# Side chain by side chain: a minibinder against an archaeal protein

A tryptophan on one of the target's helices was the landmark of this site, with several binder residues gathered around it. The target was a Rho termination factor-like N-terminal domain-containing protein from a Thermoproteota archaeon, possibly just one domain of it.

Target sequence: MGAMMSDEQLKTALNELTVEDLKALAGEFGLRIKSKRKGDIIEEILRGVPRERIEDLKRRVDEIASKKISSKRAGKKGASMQQDLLRELSEIRRILDERLPARVPSFRDFTRILIDEYWKLGGSFVSYERLREAVCNDMLITPEQFDTWFNDLVWASAGRLTVGESRTSSGRSVHVLMKARTPEELIWGG

Starting minibinder, 64 residues: SVNINLSRRNLRKFLRYAELASRPGVSPDEVFERFMRSLKGVRFSPAERKELRRRFDLWVELFA

Modelled complex:
């Protein structure tokens, strides 16, 4: 009940009220508003309402907004539809941010996944192109990012991760040889 | 695409310093500069130094 509206939701709800509504709301809480700009009026209300009364403020704002939304929905068409769509897109984005962690692919994850995909492809002399495709698909990184991180690992691996080439009638074949089964072995040798 | 060649000994030192720099309360800038000063007889262009720092930060991240 008292936690239905966060502090950020309160600020958003205050922004949806008119200047007249904001001044009337401030008067209910014994505040005299001096500012003319809406943003400044909202700041005065948030600063002037005692902490123990913030829940009362939240409740009152919700009541005002609910009554206005009910009476205004019948009178607005095109602009209201646009606002509804923007609000729904914002809610969809909020849900996605909560359910799909904003995790950036990392070099640590790359190292682990590279080793796993190498051995999943059978180990020994694995095609560079096949390995790159598998890792990029698993991590959703570009081939350029793969090439950069792969070369960073080769550089530090002291021969435990190597790239070889062989000639064929159709061109050169590039293969990967890895002598490690864990990131620790790849980096330190075991 | 900058080429950096370290001896096996210096590469191992690089990795140990990166691991040290990954620890809480340790300044990566300070540790990297200490590593760079420890490299006797090796000179790096500004581009090489920048690339080596990029790799250092990558390994600090991995060890963190």
């Amino acid at each position: 009940m008292g936690a239905m509206m966060s502090d950020e939701q309160l600020k958003t709800a205050l922004n949806e009220l008119t200047v007249e509504d904001l001044k009337a709301l401030a008067g209910e809480f014994g505040l005299r508003i001096k500012s003319k700009r809406k943003g400044d009026i909202i700041e005065e209300i948030l600063r002037g309402v005692p902490r123990e009364r913030i829940e009362d403020l939240k409740r009152r704002v919700d009541e005002i907004a609910s009554k206005k939304i009910s009476s205004k929905r019948a009178g607005k068409k095109g602009a209201s539809m646009q606002q509804d769509l923007l609000r729904e897109l914002s809610e969809i984005r909020r849900i996605l941010d909560e359910r799909l962690p904003a995790r950036v692919p990392s070099f640590r994850d790359f190292t682990r996944i590279l080793i796993d995909e190498y051995w999943k492809l059978g180990g020994s002399f694995v095609s560079y192109e096949r390995l790159r495709e598998a890792v990029c698909n698993d991590m959703l990184i570009t081939p350029e990012q793969f090439d950069t991180w792969f070369n960073d690992l080769v550089w530090a691996s002291a021969g435990r991760l190597t790239v070889g080439e062989s000639r064929t009638s159709s061109g050169r074949s590039v293969h990967v040889l890895m002598k490690a089964r864990t990131p620790e072995e790849l980096i330190w040798g075991g | 695409s900058v080429n950096i060649n370290l001896s096996r000994r210096n590469l191992r030192k690089f990795l140990r310093y990166a691991e040290l720099a990954s620890r809480p309360g340790v300044s990566p800038d300070e540790v990297f500069e200490r590593f760079m000063r420890s490299l006797k007889g090796v000179r790096f262009s500004p581009a090489e130094r920048k690339e080596l720092r990029r790799r250092f930060d990558l390994w600090v991240e991995l060890f963190a």

At the start, the binder's N-terminal loop and helices 1 and 3 surrounded that tryptophan, W155. Helix 3 also lay against target F107, I187 and W188 and formed salt bridges to target D152. All structures and changes in binding were computed, and none was checked by experiment.

## 1. N10D

Binder N10, in helix 1, had no steady contact with the target. With N10D, the binder's predicted hold tightened, and the substitution was carried forward.

D10 made no steady contact either, but binder R8 and R12 gained hydrogen bonds to the backbone of target A158 and W188, respectively. The new negative charge may have acted indirectly, settling this arginine-rich stretch of helix.

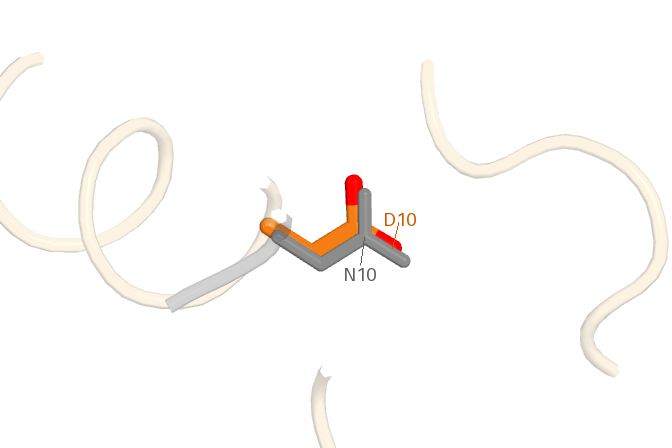
N10D, with the old side chain gray and the new one orange; target residues, blue in the close-ups, were too distant to draw here. Only one of the repeated predictions is pictured each time, with dashes for its possible hydrogen bonds; the text counts only contacts that most of the models share.

## 2. L62D

Binder L62, in helix 3, rested against target F107, R108 and I187, and its backbone hydrogen-bonded to R108. The binder carrying L62D was predicted to fall far short of the running best and was dropped.

No reliable bound arrangement emerged, so new contacts could not be read. A short, charged side chain was probably costly to bury in this largely hydrophobic patch.

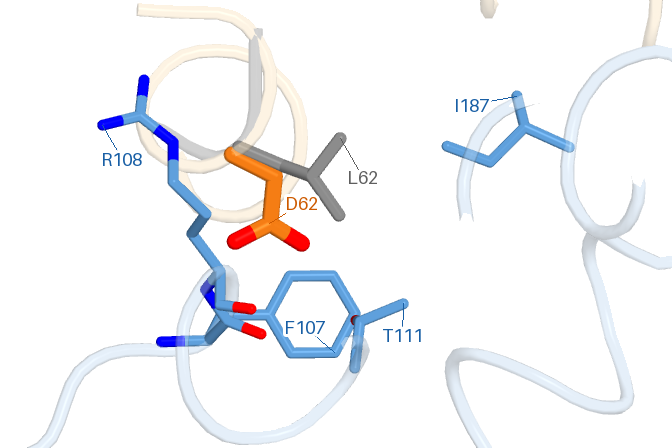
L62D laid onto the earlier design's pose, with target F107, R108, T111 and I187.

## 3. R12I

Binder R12, in helix 1, lay against target W188 and hydrogen-bonded to its backbone. When R12I was introduced, predicted binding declined sharply, so R12 stayed.

This variant could not be placed on the target with confidence. Isoleucine's side chain cannot donate a hydrogen bond, and its branch near the backbone may also have suited the helix poorly.

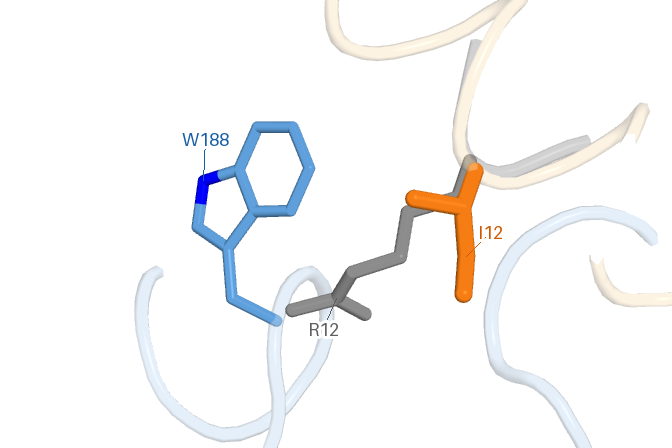
R12I beside target W188.

## 4. R12L

R12L replaced the same arginine, with its packing and hydrogen bond at target W188. The predicted direction of binding was downward, and the substitution was discarded.

L12 still touched W188, but the hydrogen bond was gone, as was that between binder R8 and target A158. Both substitutions at position 12 suggested that a hydrophobic side chain could not stand in for arginine, though the more helix-friendly leucine cost less.

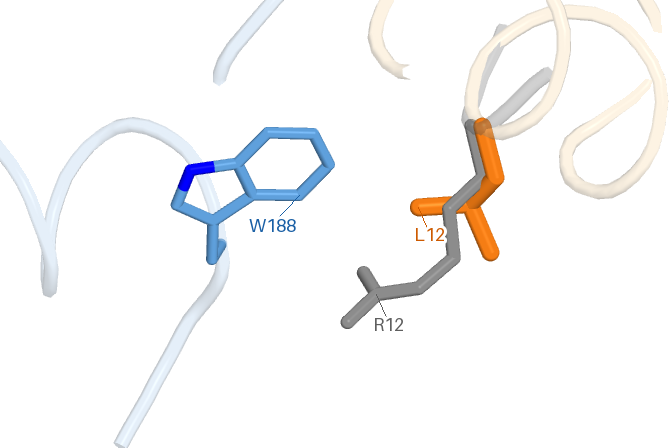
R12L beside target W188.

## 5. R8V

Binder R8, in helix 1, touched target A158 and hydrogen-bonded to its backbone. For the R8V variant, binding was expected to be weaker than the running best's, so R8 remained.

V8 had no lasting target contact. Valine was presumably too short to reach, and it offered no side-chain donor.

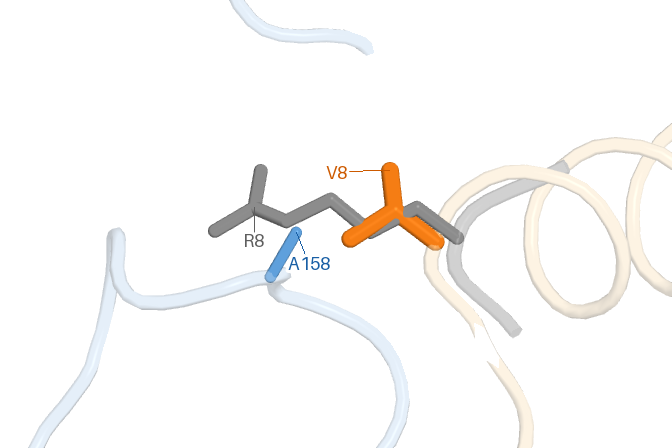
R8V near target A158.

## 6. I4V

Binder I4, in the N-terminal loop, used its backbone to hydrogen-bond to target W155. I4V rendered the binder more potent in the prediction and joined N10D in the running best.

V4 kept the same bond, so the contacts did not explain the gain.

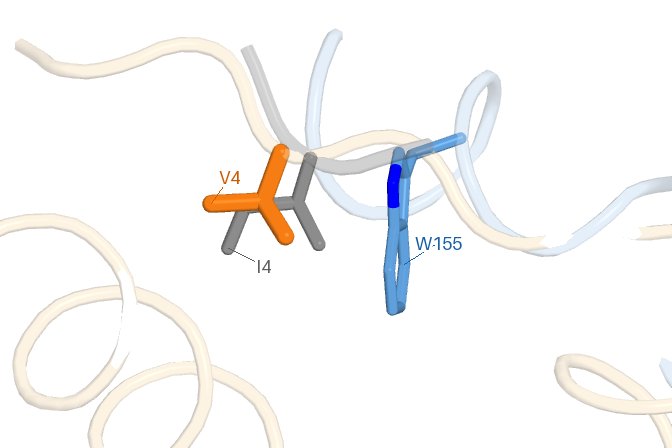
I4V next to target W155.

## 7. L15Q

Binder L15, in helix 1, nestled against target I187 and W188. With L15Q, the modelled hold on the target loosened greatly, and leucine was retained.

Q15 instead hydrogen-bonded to the backbone of target A156, and binder E19 met target W188. Binder L11, L58 and W59 lost their packing against target A156, W149 and F107, respectively. The new polar bond apparently could not repay the hydrophobic contact lost along both helices.

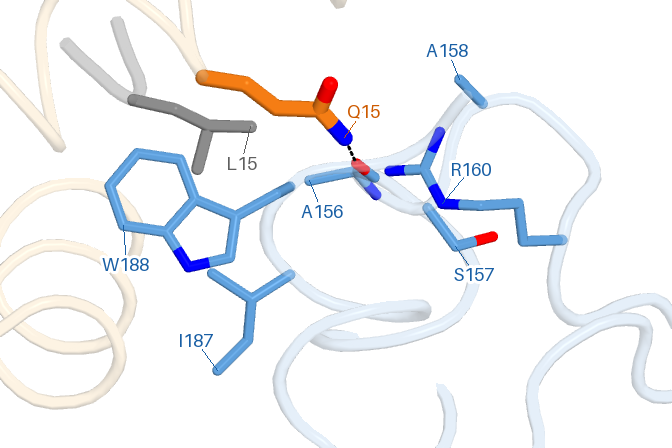
L15Q among target A156, S157, A158, R160, I187 and W188.

## 8. L15F

L15F put an aromatic ring in place of the leucine touching target I187 and W188. This binder underperformed the running best in predicted binding and was set aside.

F15 kept both partners and added target A156, while binder W59 reached target D152. However, binder R16, L62 and F63 parted from target W188, T111 and I187, respectively. The ring may have crowded its neighbours, suggesting that size mattered here alongside hydrophobicity.

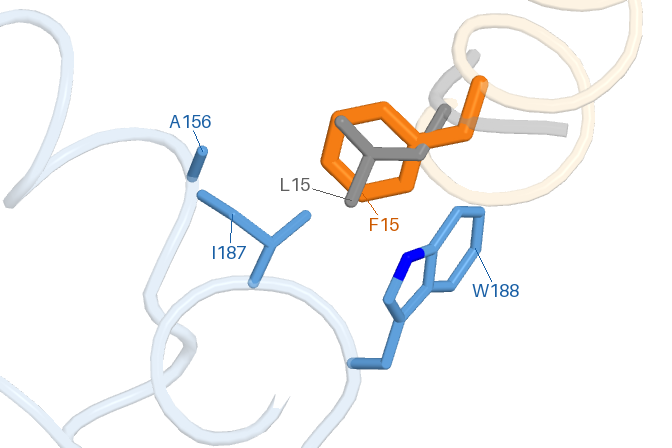
L15F with target A156, I187 and W188.

## 9. W59F

Binder W59, in helix 3, sat against target F107, L153, A156 and I187. When W59F entered the running best, computed binding improved greatly, and the substitution was kept.

F59 retained F107, A156 and I187 but no longer touched L153. The smaller ring may have fitted this hydrophobic surface with less strain, and it had no polar indole NH to bury. The contacts alone did not account for the gain.

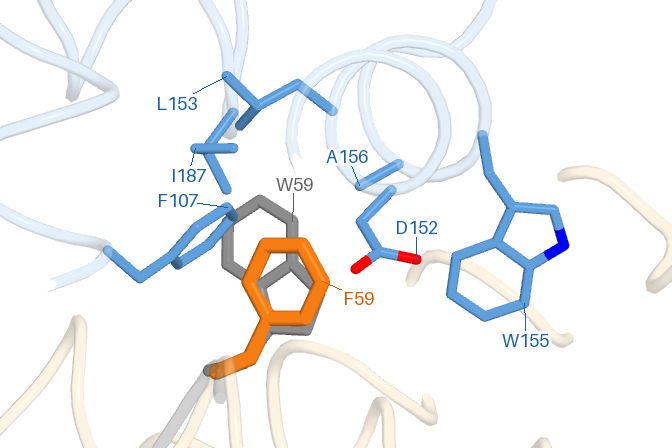
W59F among target F107, D152, L153, W155, A156 and I187.

## 10. L62E

L62E replaced the helix 3 leucine that contacted target F107, R108 and I187. Predicted binding moved downward, so L62 stayed.

E62 lay against target F107, T111 and I187 and hydrogen-bonded to T111, but lost R108. Binder E61 traded its bond to target R108 for one to the backbone of F107, and binder F59 reached target L153. Glutamate's longer chain may have preserved packing that aspartate could not, yet neither acid seemed to suit the patch.

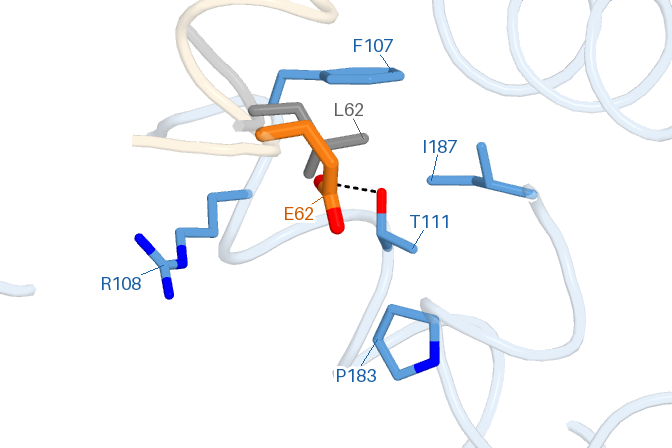
L62E with target F107, R108, T111, P183 and I187.

## 11. A64Q

Binder A64, the C-terminal residue, hydrogen-bonded through its backbone to target R108. The A64Q variant was expected to bind about on par with the running best and was not adopted.

Q64 made the same bond, which probably depended little on the side chain.

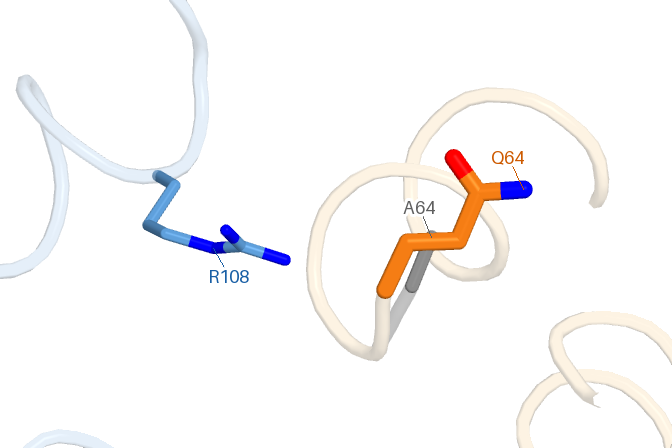
A64Q beside target R108.

## 12. E61Q

Binder E61, in helix 3, also bonded to target R108 through its backbone. E61Q left the binder about equally potent in the prediction, and E61 was retained.

Q61 kept that bond and added one to the backbone of target F107. An exposed hydrogen bond often merely replaces one to water, which could explain the lack of benefit.

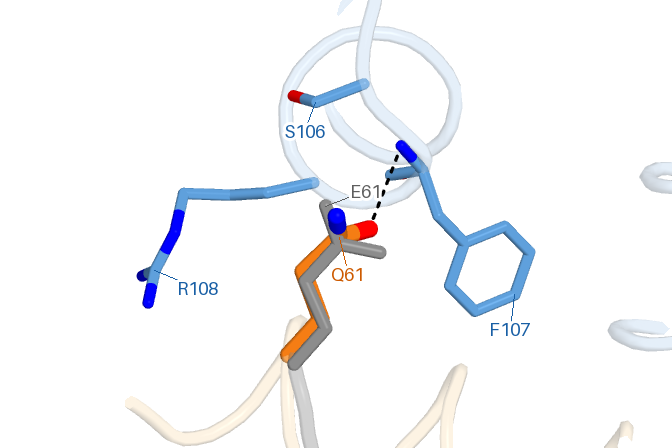
E61Q near target S106, F107 and R108.

## 13. V26Y

Binder V26 sat in a loop, without steady target contact. With V26Y, the predicted hold was essentially unchanged, and the running best stood.

Y26 did not engage the target either, probably being too far from the interface to matter.

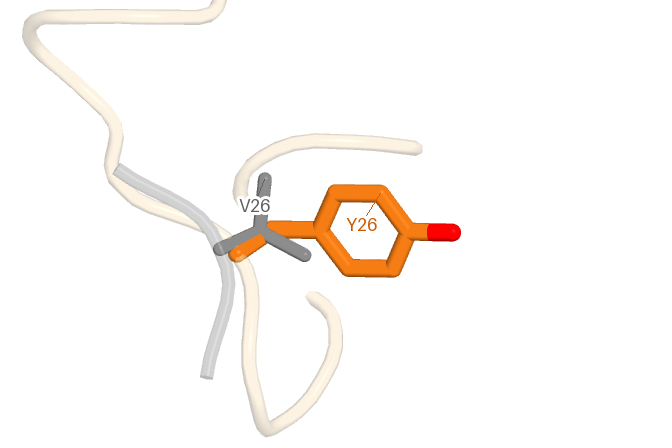
V26Y, with no target residue near enough to draw.

## 14. L6W

Binder L6, in the N-terminal loop, leaned on target W155. The binder carrying L6W trailed the running best in predicted binding and was dropped.

W6 still touched W155, but the backbone hydrogen bond from binder V4 to that residue disappeared. The bulky indole may have nudged the loop out of position.

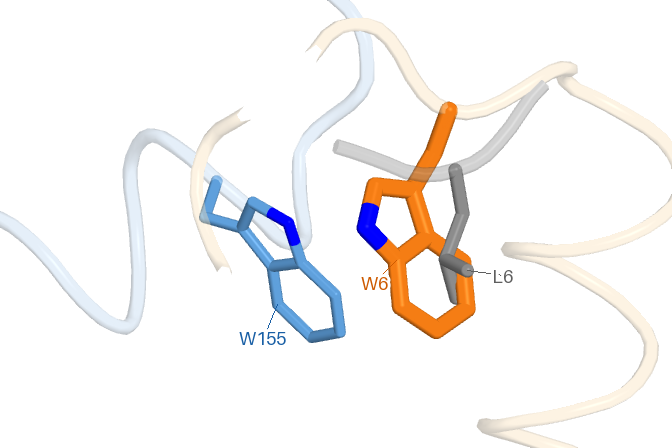
L6W against target W155.

## 15. L58I

Binder L58, in helix 3, contacted target F107, W149 and D152. When L58I was introduced, modelled binding declined, so leucine remained.

I58 kept F107 and D152 but lost W149. Moving the branch closer to the backbone likely changed the shape enough to leave that contact unfilled.

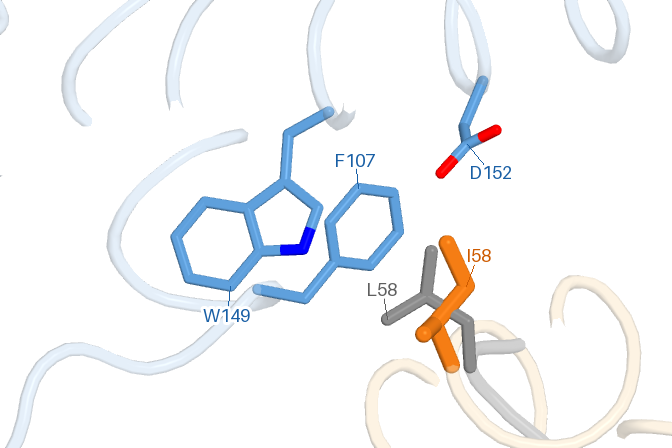
L58I with target F107, W149 and D152.

## The overall best design

The best design combined N10D, I4V and W59F. It was predicted to bind far better than the start, with a confidently modelled interface.

Final sequence: SVNVNLSRRDLRKFLRYAELASRPGVSPDEVFERFMRSLKGVRFSPAERKELRRRFDLFVELFA

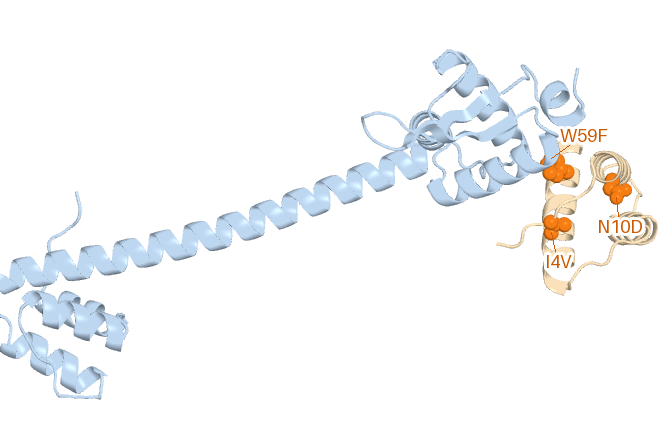
The final complex, with the target pale blue, the binder pale orange and the side chains that differ from the start as orange spheres.

## What this target wanted

The predictions favored a hydrophobic centre of closely matched shapes: leucine at binder positions 15, 58 and 62 and phenylalanine at 59, together covering target F107, W149, A156, I187 and W188. Around target W155, they preferred valine to isoleucine at binder position 4 and leucine to tryptophan at 6. Binder L11, F14 and L52 also touched W155, binder F63 met target I187 and W188, and binder R54 and R55 paired with target D152, though none of these was varied.

In helix 1, the predictions favored aspartate at 10 and arginines at 8 and 12, long donors able to reach the target's backbone, although R12 was not a steady contact in the final model. The substitutions tried at 26, 61 and 64 made little difference. The predictions argued against acids at 62, glutamine at 15, aliphatic replacements at 8 or 12, aromatic bulk at 6 or 15, and isoleucine at 58.